Target, a cystatin domain-containing protein from the Solanaceae: MRTTAMRSFCPTEHRPLFFPIYYRQIEQSNGFDIYDYPGISSLAGIGPYPEFNEEAELLTELANRAIREYNEKECNVFKYKLLKIEKVNTQLTGYREYFMTVKVFNLTLATPIETFQIHAAKRVYNNDKFILCCRPKEEAADG

Starting design, a 79-residue minibinder: MLTKEEYRKKNAPLIGDMMEEAVDNIDDVEDPKEFAKAFMDKAGVKITDEEREVVIEIFVELYELYLEAHKEFGLSSNN

Here is the predicted structure of the unmutated complex.
């Protein structure tokens, strides 16, 4: 069941099915996958950020930090290196939050390319940066 | 006698360290085989000549795979 506040916030009644589908996608993917985004949503919601290359320096820094931390904390036999940021969703709260889907190279295996999901944030009013989640994508990739 | 995969598993930390150094300095690696030799000499690795040659072979193969992936997918920024 979708909240009445989300409907009253949306400027069009022509899209009542968008919110149930959208919220299911967000819930099922932990914010990383949005397939049928109609382009109008709350500023507080998670949405696609196709222009993410405009922040490539910041996002690459965040992704590299997340992967470095993953390599160290998980006591992995394998070391990963960032290859590419595939897609990014964003959310504005008290933080600028990024949900990044990335390709990584496993430096130790013969079959080296894997997909990771990285949730990172930057505080709006200063340069404080946080890695909230970094993990291999466990499901078969739809993309 | 160990298989190539058994050597890979045994030497995974060394191979990972070599790969990390090589990819971090990709513009400075002109000959991956010579890079691996120099790296192991500097690190003081104590392994037989047979094992050393297999480790070098594994590294070169992985590095060439990385170069192909980097060319195909590579990041635009040099950060």
């Amino acid at each position: 069941m979708r909240t009445t506040a989300m409907r009253s916030f949306c400027p069009t009644e022509h899209r009542p099915l968008f919110f149930p589908i959208y919220y299911r996608q967000i819930e099922q993917s932990n914010g990383f996958d949005i397939y049928d985004y109609p382009g109008i949503s709350s500023l507080a919601g998670i949405g696609p950020y196709p222009e993410f290359n405009e922040e490539a320096e910041l996002l690459t820094e965040l992704a590299n930090r997340a992967i470095r931390e993953y390599n160290e904390k998980e006591c992995n036999v394998f070391k990963y290196k960032l290859l590419k940021i595939e897609k990014v969703n964003t959310q504005l709260t008290g933080y600028r939050e990024y949900f990044m889907t990335v390709k990584v190279f496993n430096l130790t295996l013969a079959t080296p390319i894997e997909t990771f999901q990285i949730h990172a944030a930057k505080r709006v009013y200063n340069n404080d940066k946080f890695i909230l989640c970094c993990r291999p994508k466990e499901e078969a990739a739809d993309g | 006698m160990l298989t190539k995969e058994e050597y890979r598993k045994k030497n995974a930390p060394l191979i990972g360290d070599m790969m990390e150094e090589a990819v971090d300095n990709i513009d400075d690696v002109e000959d991956p085989k010579e890079f691996a030799k120099a790296f192991m000499d500097k690190a003081g690795v104590k392994i037989t000549d047979e094992e050393r040659e297999v480790v070098i072979e594994i590294f070169v193969e992985l590095y060439e795979l990385y170069l192909e992936a980097h060319k195909e997918f590579g990041l635009s920024s040099n950060n």

The site combines target strand residues, including K81, L82, L83, K84 and F105, with loop residues such as K79, L107, T108 and I113. It offers hydrophobic side chains bordered by lysines. All structures and binding outcomes described here are computed predictions, and none comes from an assay.

The starting binder meets this surface mainly with two helices. In helix 1, M19 rests on target L107 and V23 on K81, while E20 and D24 form salt bridges with K79 and K81, respectively. In helix 3, L62 touches target T108 and L109, L65 and Y66 lie against F105, and A69 meets L83, F105 and I113. Binder F73 and the loop residue L75 cover the region around target L83 and K84.

Every mutation is in the binder, and each mutant is made from and compared with the template, meaning the best design so far.

## Mutant 1: G16V+H70L+F73V

In the starting design, G16 only grazes target K79 and T108, H70 makes marginal contact with L83, and F73 packs against L83 and K84. Predicted affinity for the triple mutant goes up, and it becomes the template.

V16 now packs against K79 and T108, L70 settles on L83, and V73 keeps the partners of the phenylalanine. The pose shifts, with binder L62 leaving target T108 and meeting A110. Firmer nonpolar packing at the formerly marginal positions is a plausible cause, but the mutations cannot be credited separately.

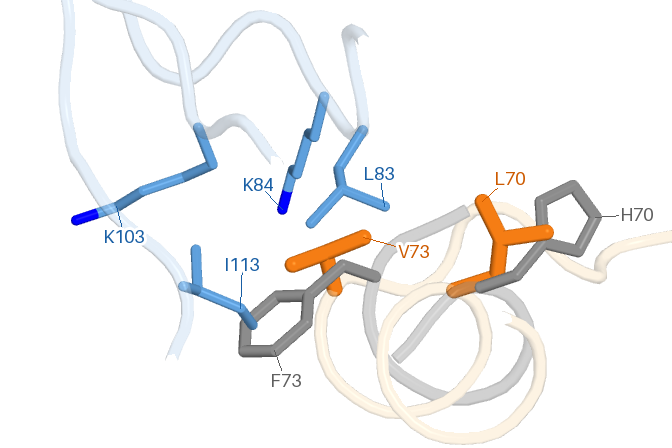
F73V and H70L near target L83, K84, K103 and I113, with old side chains in gray, new ones in orange and target residues in blue. Only one of the repeated predictions is pictured each time, with dashes for its possible hydrogen bonds; the discussion ignores those that don't recur across predictions.

## Mutant 2: V16Q+E20V+A69I

Template V16 lies against target K79 and T108, E20 pairs with K79, and A69 touches L83, F105 and I113. With these mutations in place, the binder is predicted to underperform the template.

Q16 adds hydrogen bonds to T108 and the K79 backbone, but V20 can only pack against K79, so the salt bridge disappears. I69 keeps L83 and trades F105 and I113 for P112, while binder Y66 and L70 both lose L83. The new hydrogen bonds apparently fail to offset the disruption, though no single mutation can be blamed.

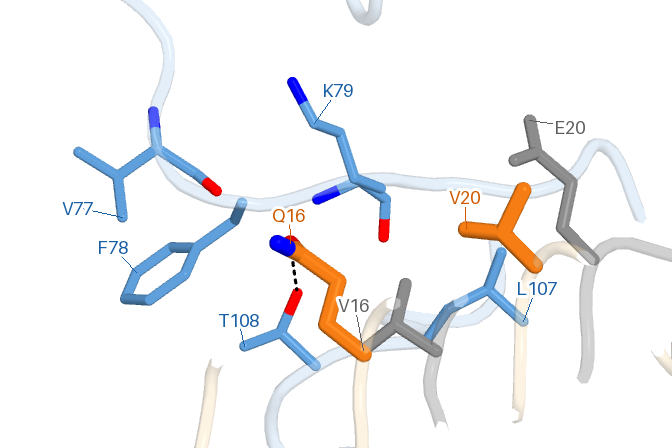
V16Q and E20V beside target K79, L107 and T108.

## Mutant 3: Y66R

Binder Y66 packs against target L83 and F105. The computed outcome for Y66R is strongly negative for binding.

The mutant has no reliable pose, so its contacts cannot be read. A flexible, positively charged side chain is probably a poor substitute for an aromatic ring on this hydrophobic patch.

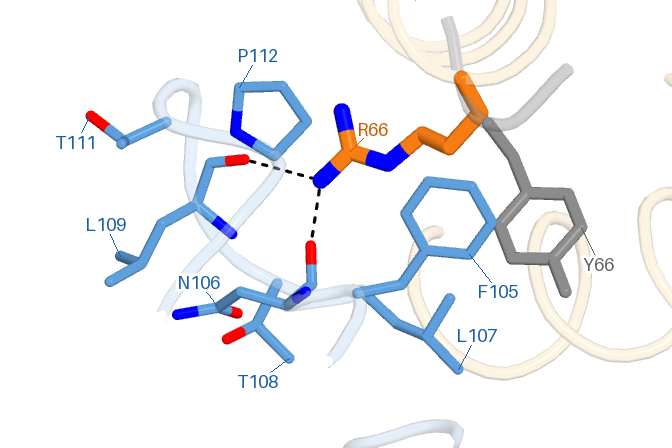
Y66R with nearby target residues, including F105, L107 and T108.

## Mutant 4: L62N

Binder L62, in helix 3, touches the target loop at A110. Modelling flags L62N as a possible large gain in affinity, and the mutation is carried forward.

N62 touches the same alanine, so the contacts do not explain the gain. One possibility is that the position is partly exposed to water, where a polar side chain would be more comfortable than leucine.

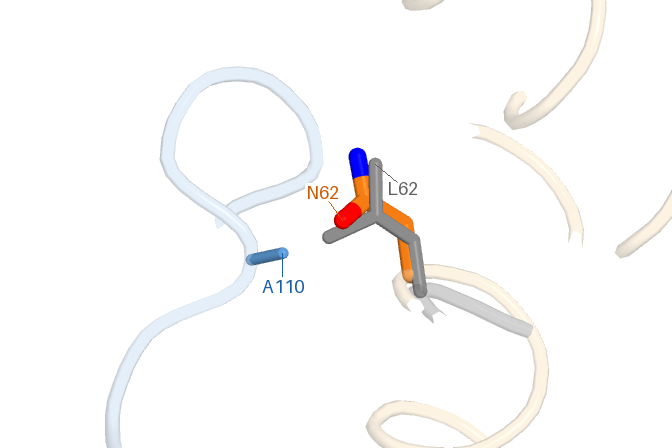
L62N next to target A110.

## Mutant 5: A69M

The methyl group of binder A69 sits among target L83, F105 and I113. Predicted affinity for the A69M mutant goes down.

M69 keeps these partners and also reaches P112, but binder E72 loses its contact with I113. The space may already be well filled by alanine, so that a longer side chain disturbs the neighboring packing despite touching more of the target.

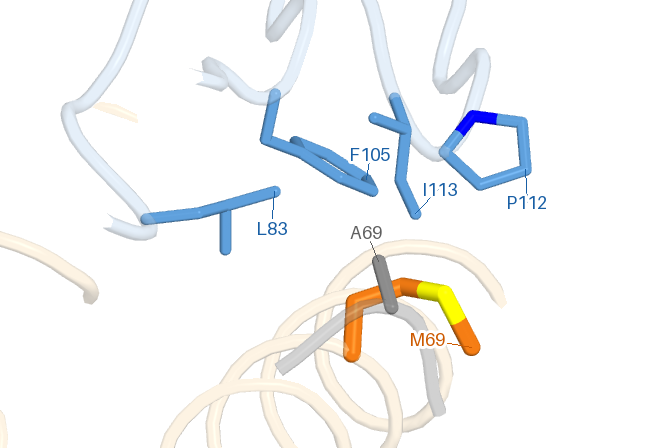
A69M among target L83, F105, P112 and I113.

## Mutant 6: N62L+Y66V+A69Q

In the current template, N62 touches target A110, Y66 lies against K81, L83 and F105, and A69 meets L83, F105 and I113. With all three replaced, the binder is predicted to fall far short of the template.

No dependable pose emerges. The mutant reverses the favorable change at position 62, removes the ring at 66 and puts a larger polar group into the hydrophobic space at 69. Each could contribute to the loss.

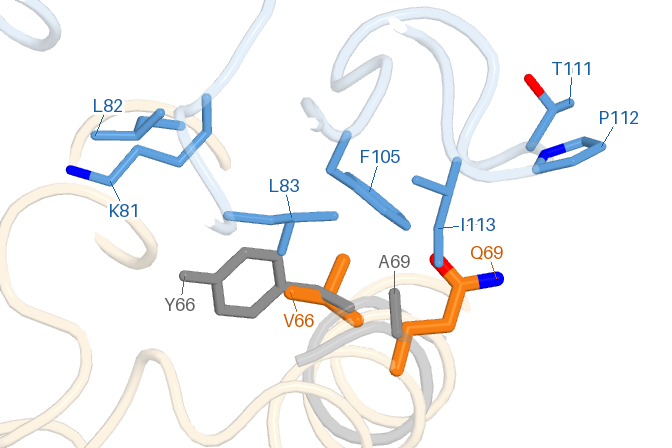
Y66V and A69Q near target K81, L83, F105 and I113, with the mutant superimposed on the template's pose.

## Mutant 7: Y66P

Binder Y66 spans target K81, L83 and F105 from within helix 3. Computed against the template, Y66P is strongly negative for binding.

The mutant cannot be placed on the target with confidence. Proline lacks both the reach of tyrosine and the backbone NH needed for helical hydrogen bonding, so it probably removes the ring's packing and distorts the helix as well.

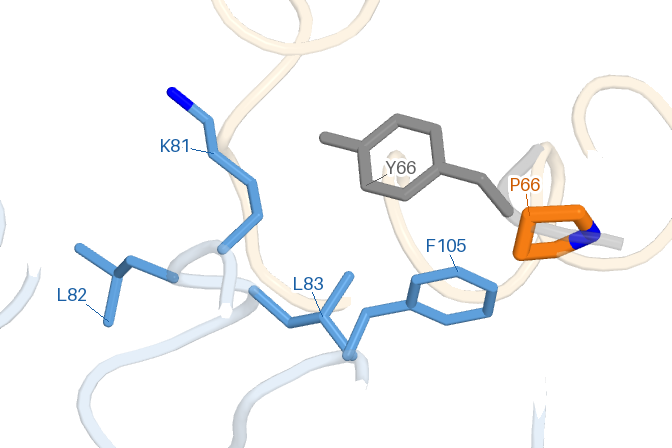
Y66P near target K81, L82, L83 and F105, overlaid on the template's pose.

## Mutant 8: Y66L

Here leucine replaces the binder tyrosine that contacts target K81, L83 and F105. The prediction flags Y66L as a possible loss of affinity.

L66 retains only F105. Binder L65 loses F105, and A69 and L70 lose L83, although M19 gains F105 and E20 forms a salt bridge with K81. Hydrophobic character seems enough to preserve a pose, but leucine apparently cannot cover the patch as the broad ring does.

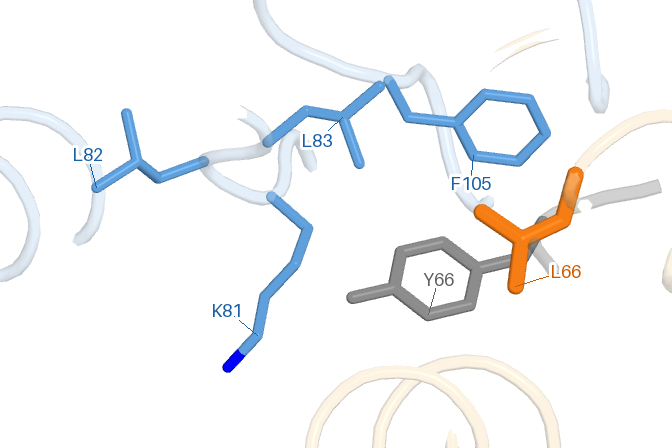
Y66L facing target K81, L82, L83 and F105.

## Mutant 9: V23R

Binder V23, in helix 1, packs against target K81 and L107. Predicted affinity for the V23R mutant drops sharply.

R23 still touches K81, but brings a like charge close to it. The salt bridge from binder D24 to K81 is lost, as are the contacts of V16 with T108 and A69 with L83. Binder R8 picks up target T108 and L109 without making up the difference. Both bulk and charge repulsion may be responsible.

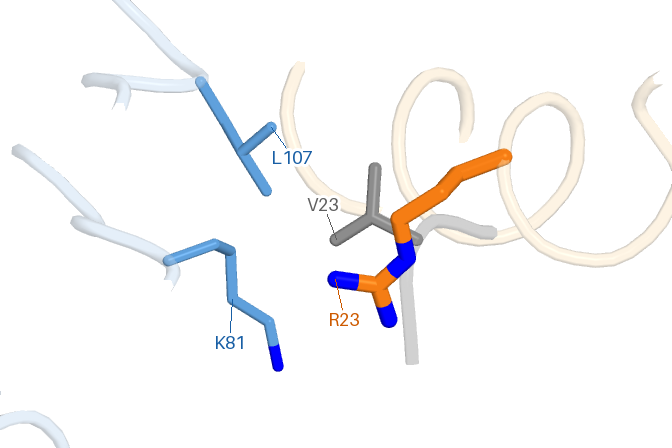
V23R beside target K81 and L107.

## Mutant 10: V23Y

This mutant puts an uncharged aromatic residue where binder V23 meets target K81 and L107. With V23Y in place, the binder is expected to underperform the template by a wide margin.

Y23 touches only K81. Binder R8 and N62 gain hydrogen bonds to the backbone of target T108 and L107, respectively, and A12 reaches V77. As with arginine, however, D24 loses K81 and A69 loses L83. The shared pattern suggests that bulk at position 23 unsettles the interface even without a charge.

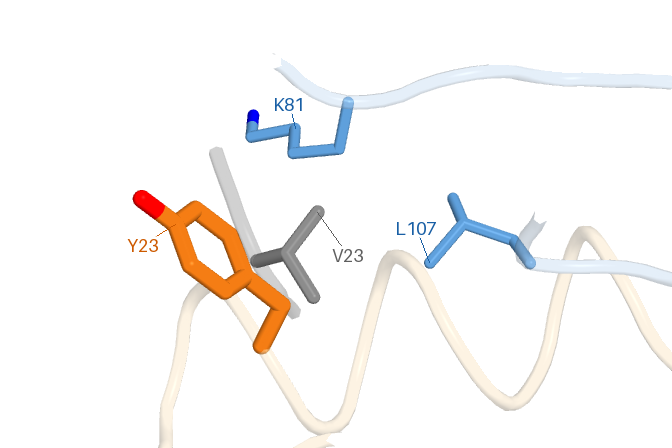
V23Y beside target K81 and L107.

## Mutant 11: E72P

Binder E72, late in helix 3, rests against target I113. The computed outcome for E72P is negative for binding.

P72 has no persistent contact with the target, and neighboring V73 loses L83 and K84. Proline probably distorts the end of the helix, spreading the damage beyond the mutated position.

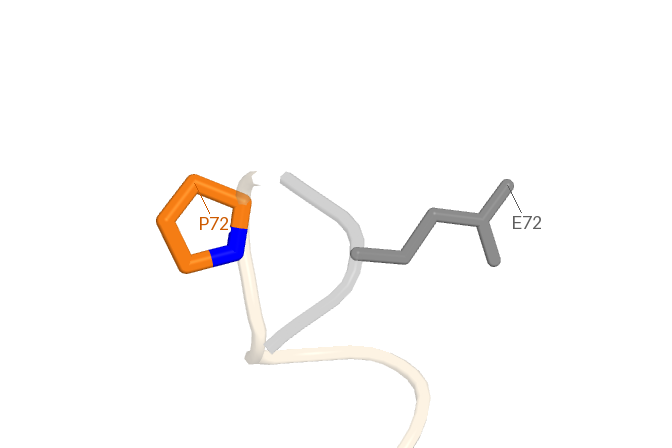
E72P, with the template superimposed on the mutant's pose and no target residue close enough to be drawn.

## Mutant 12: N62D

Template N62 contacts target A110, and aspartate offers a similar shape with a negative charge. Modelling flags N62D as a possible affinity gain, and this mutant becomes the template.

D62 still contacts A110 and shows no salt bridge, so the contacts again leave the gain unexplained. The result fits a preference for polar residues here, perhaps helped by long-range attraction to the lysines of the site.

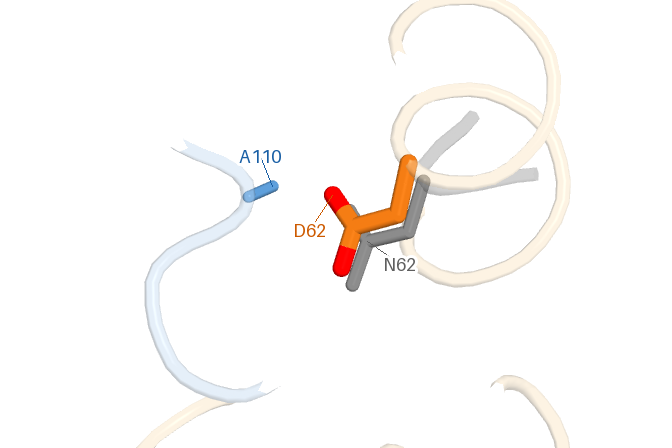
N62D next to target A110.

## Mutant 13: A43K

Binder A43 lies in helix 2 and has no lasting contact with the target. Predicted affinity for the A43K mutant stays about the same, and the template is kept.

K43 also stays clear of the target, which probably explains why its added length and charge are tolerated.

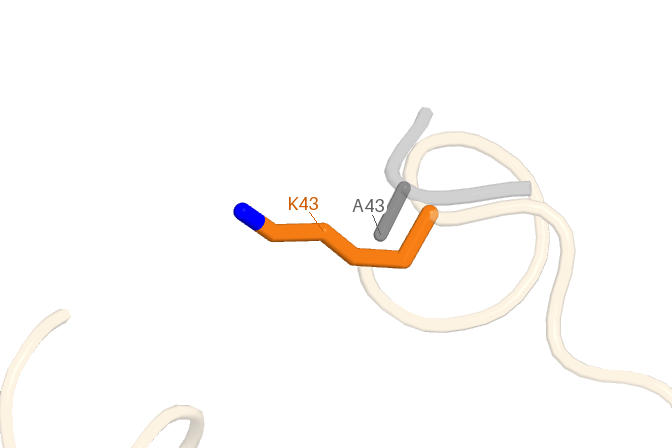
A43K, with no target residue near enough to be shown.

## Mutant 14: Y66D

The ring of binder Y66 lies across target K81, L83 and F105. With Y66D in place, the binder is predicted to perform far below the template.

No trustworthy pose is obtained. Although an acid could in principle pair with K81, aspartate is short and costly to remove from water, and it is unlikely to replace the packing on L83 and F105.

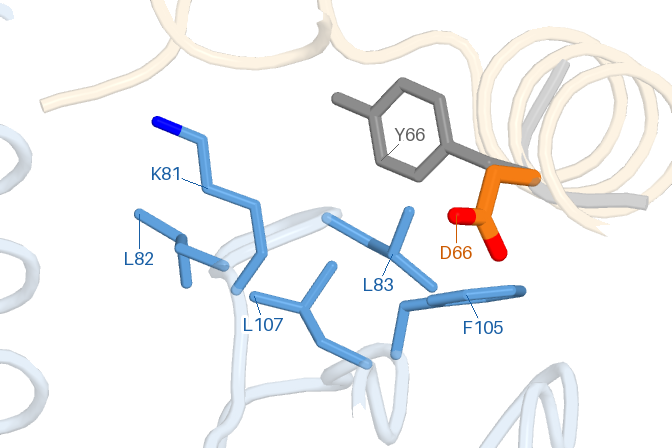
Y66D near target K81, L83, F105 and L107, overlaid on the template's pose.

## Mutant 15: P13G

Binder P13, in helix 1, makes no consistent contact with the target. Computed against the template, P13G is essentially flat for binding and is not carried forward.

G13 makes no steady contact either. Any added backbone flexibility seems to matter little to the interface.

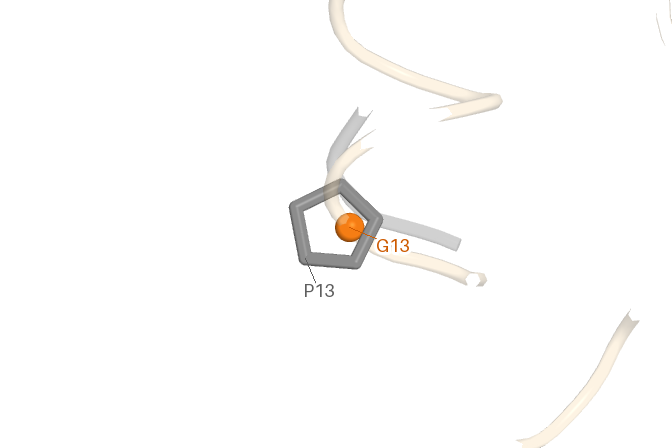
P13G, with no target residue within drawing distance.

## Mutant 16: M19F

Binder M19 packs against L107 in the target loop. The prediction flags M19F as a possible large loss of affinity.

F19 keeps L107 and adds F105, while binder V23 loses L107. These modest changes do not fully account for so large an effect. A rigid ring may fit poorly in a space to which flexible methionine can adapt.

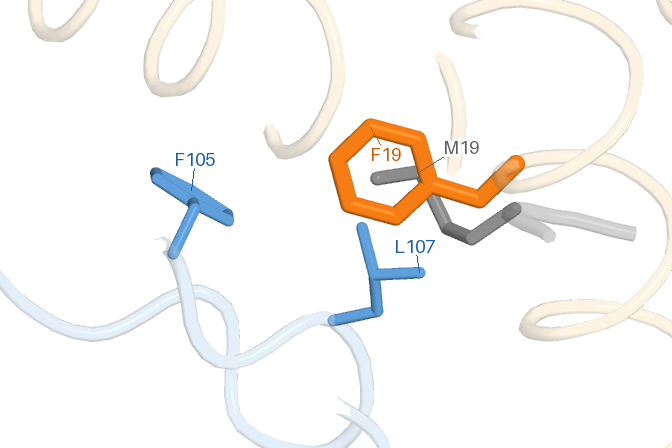
M19F against target F105 and L107.

## Mutant 17: Y66E

Glutamate here takes the place of the binder tyrosine that covers target K81, L83 and F105. Predicted affinity for the Y66E mutant falls steeply.

The pose is too uncertain to assign contacts. The extra reach over aspartate brings no rescue, and with arginine also disfavored, the patch appears to suit neither charge.

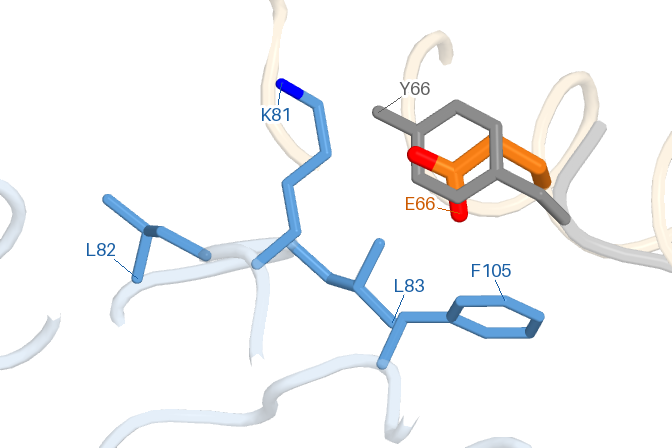
Y66E near target K81, L82, L83 and F105.

## Mutant 18: V23T

Binder V23 touches target K81 and L107, and threonine exchanges one of its methyl groups for a hydroxyl. With V23T in place, the binder is predicted to roughly match the template, which is retained.

T23 keeps K81 but not L107, and binder E20 loses its salt bridge with K79, at no clear cost. Set beside arginine and tyrosine, this suggests that compact size matters more at position 23 than strict hydrophobicity.

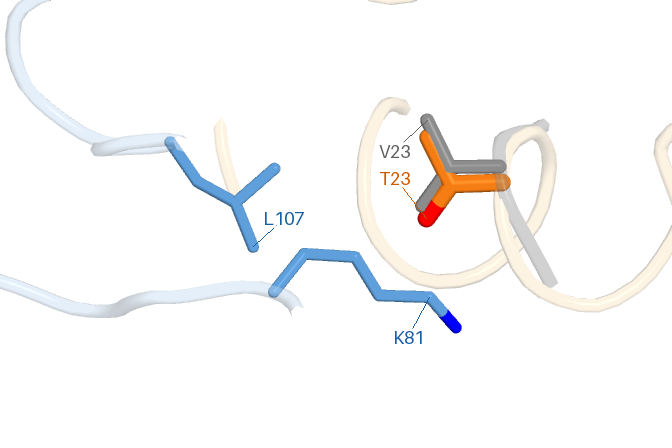
V23T beside target K81 and L107.

## Final design and preferences of the site

The best design overall is mutant 12, which differs from the start by G16V+L62D+H70L+F73V. It is predicted to bind far better than the starting design, and its interface is modelled with confidence.

Final sequence: MLTKEEYRKKNAPLIVDMMEEAVDNIDDVEDPKEFAKAFMDKAGVKITDEEREVVIEIFVEDYELYLEALKEVGLSSNN

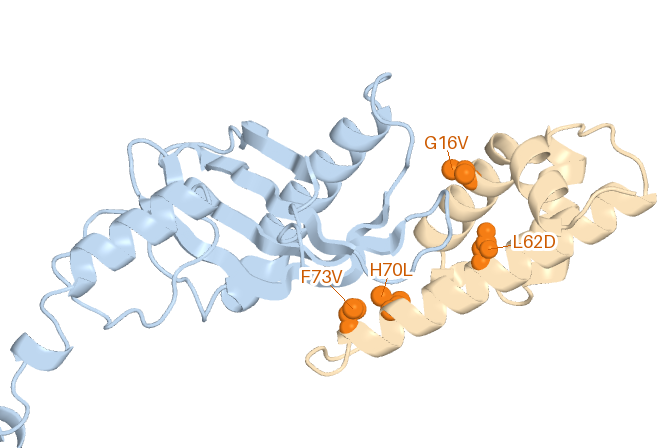
The whole final complex, with the target in pale blue, the binder in pale orange and the side chains that differ from the start as orange spheres.

The predictions favor a helix 3 that covers target L83, F105 and I113 with closely fitted side chains. Binder position 66 is best served by tyrosine, since leucine is worse and charged residues or proline are far worse. Alanine is preferred at 69, with L65 alongside on F105 and E72 on I113. L70 and V73 extend the packing over L83, and in the final model V73 also touches target K84, K103 and I113 and forms a backbone hydrogen bond to K84. These two residues and V16 are supported only as a group. At position 62, beside target A110, the predictions favor a small polar residue, with aspartate ahead of asparagine and both well ahead of leucine.

On helix 1, the favored arrangement has V16 against target K79 and T108, flexible M19 on L107, and compact valine or threonine at 23 beside K81. Binder E20 and D24 complement target K79 and K81, although the E20 salt bridge appears dispensable in the V23T mutant. Positions 13 and 43, away from the interface, tolerate the mutations tried. The predictions argue against extra bulk at 19, 23 and 69, loss of the ring at 66, and proline at 66 or 72, and they show that touching more target residues need not improve a design.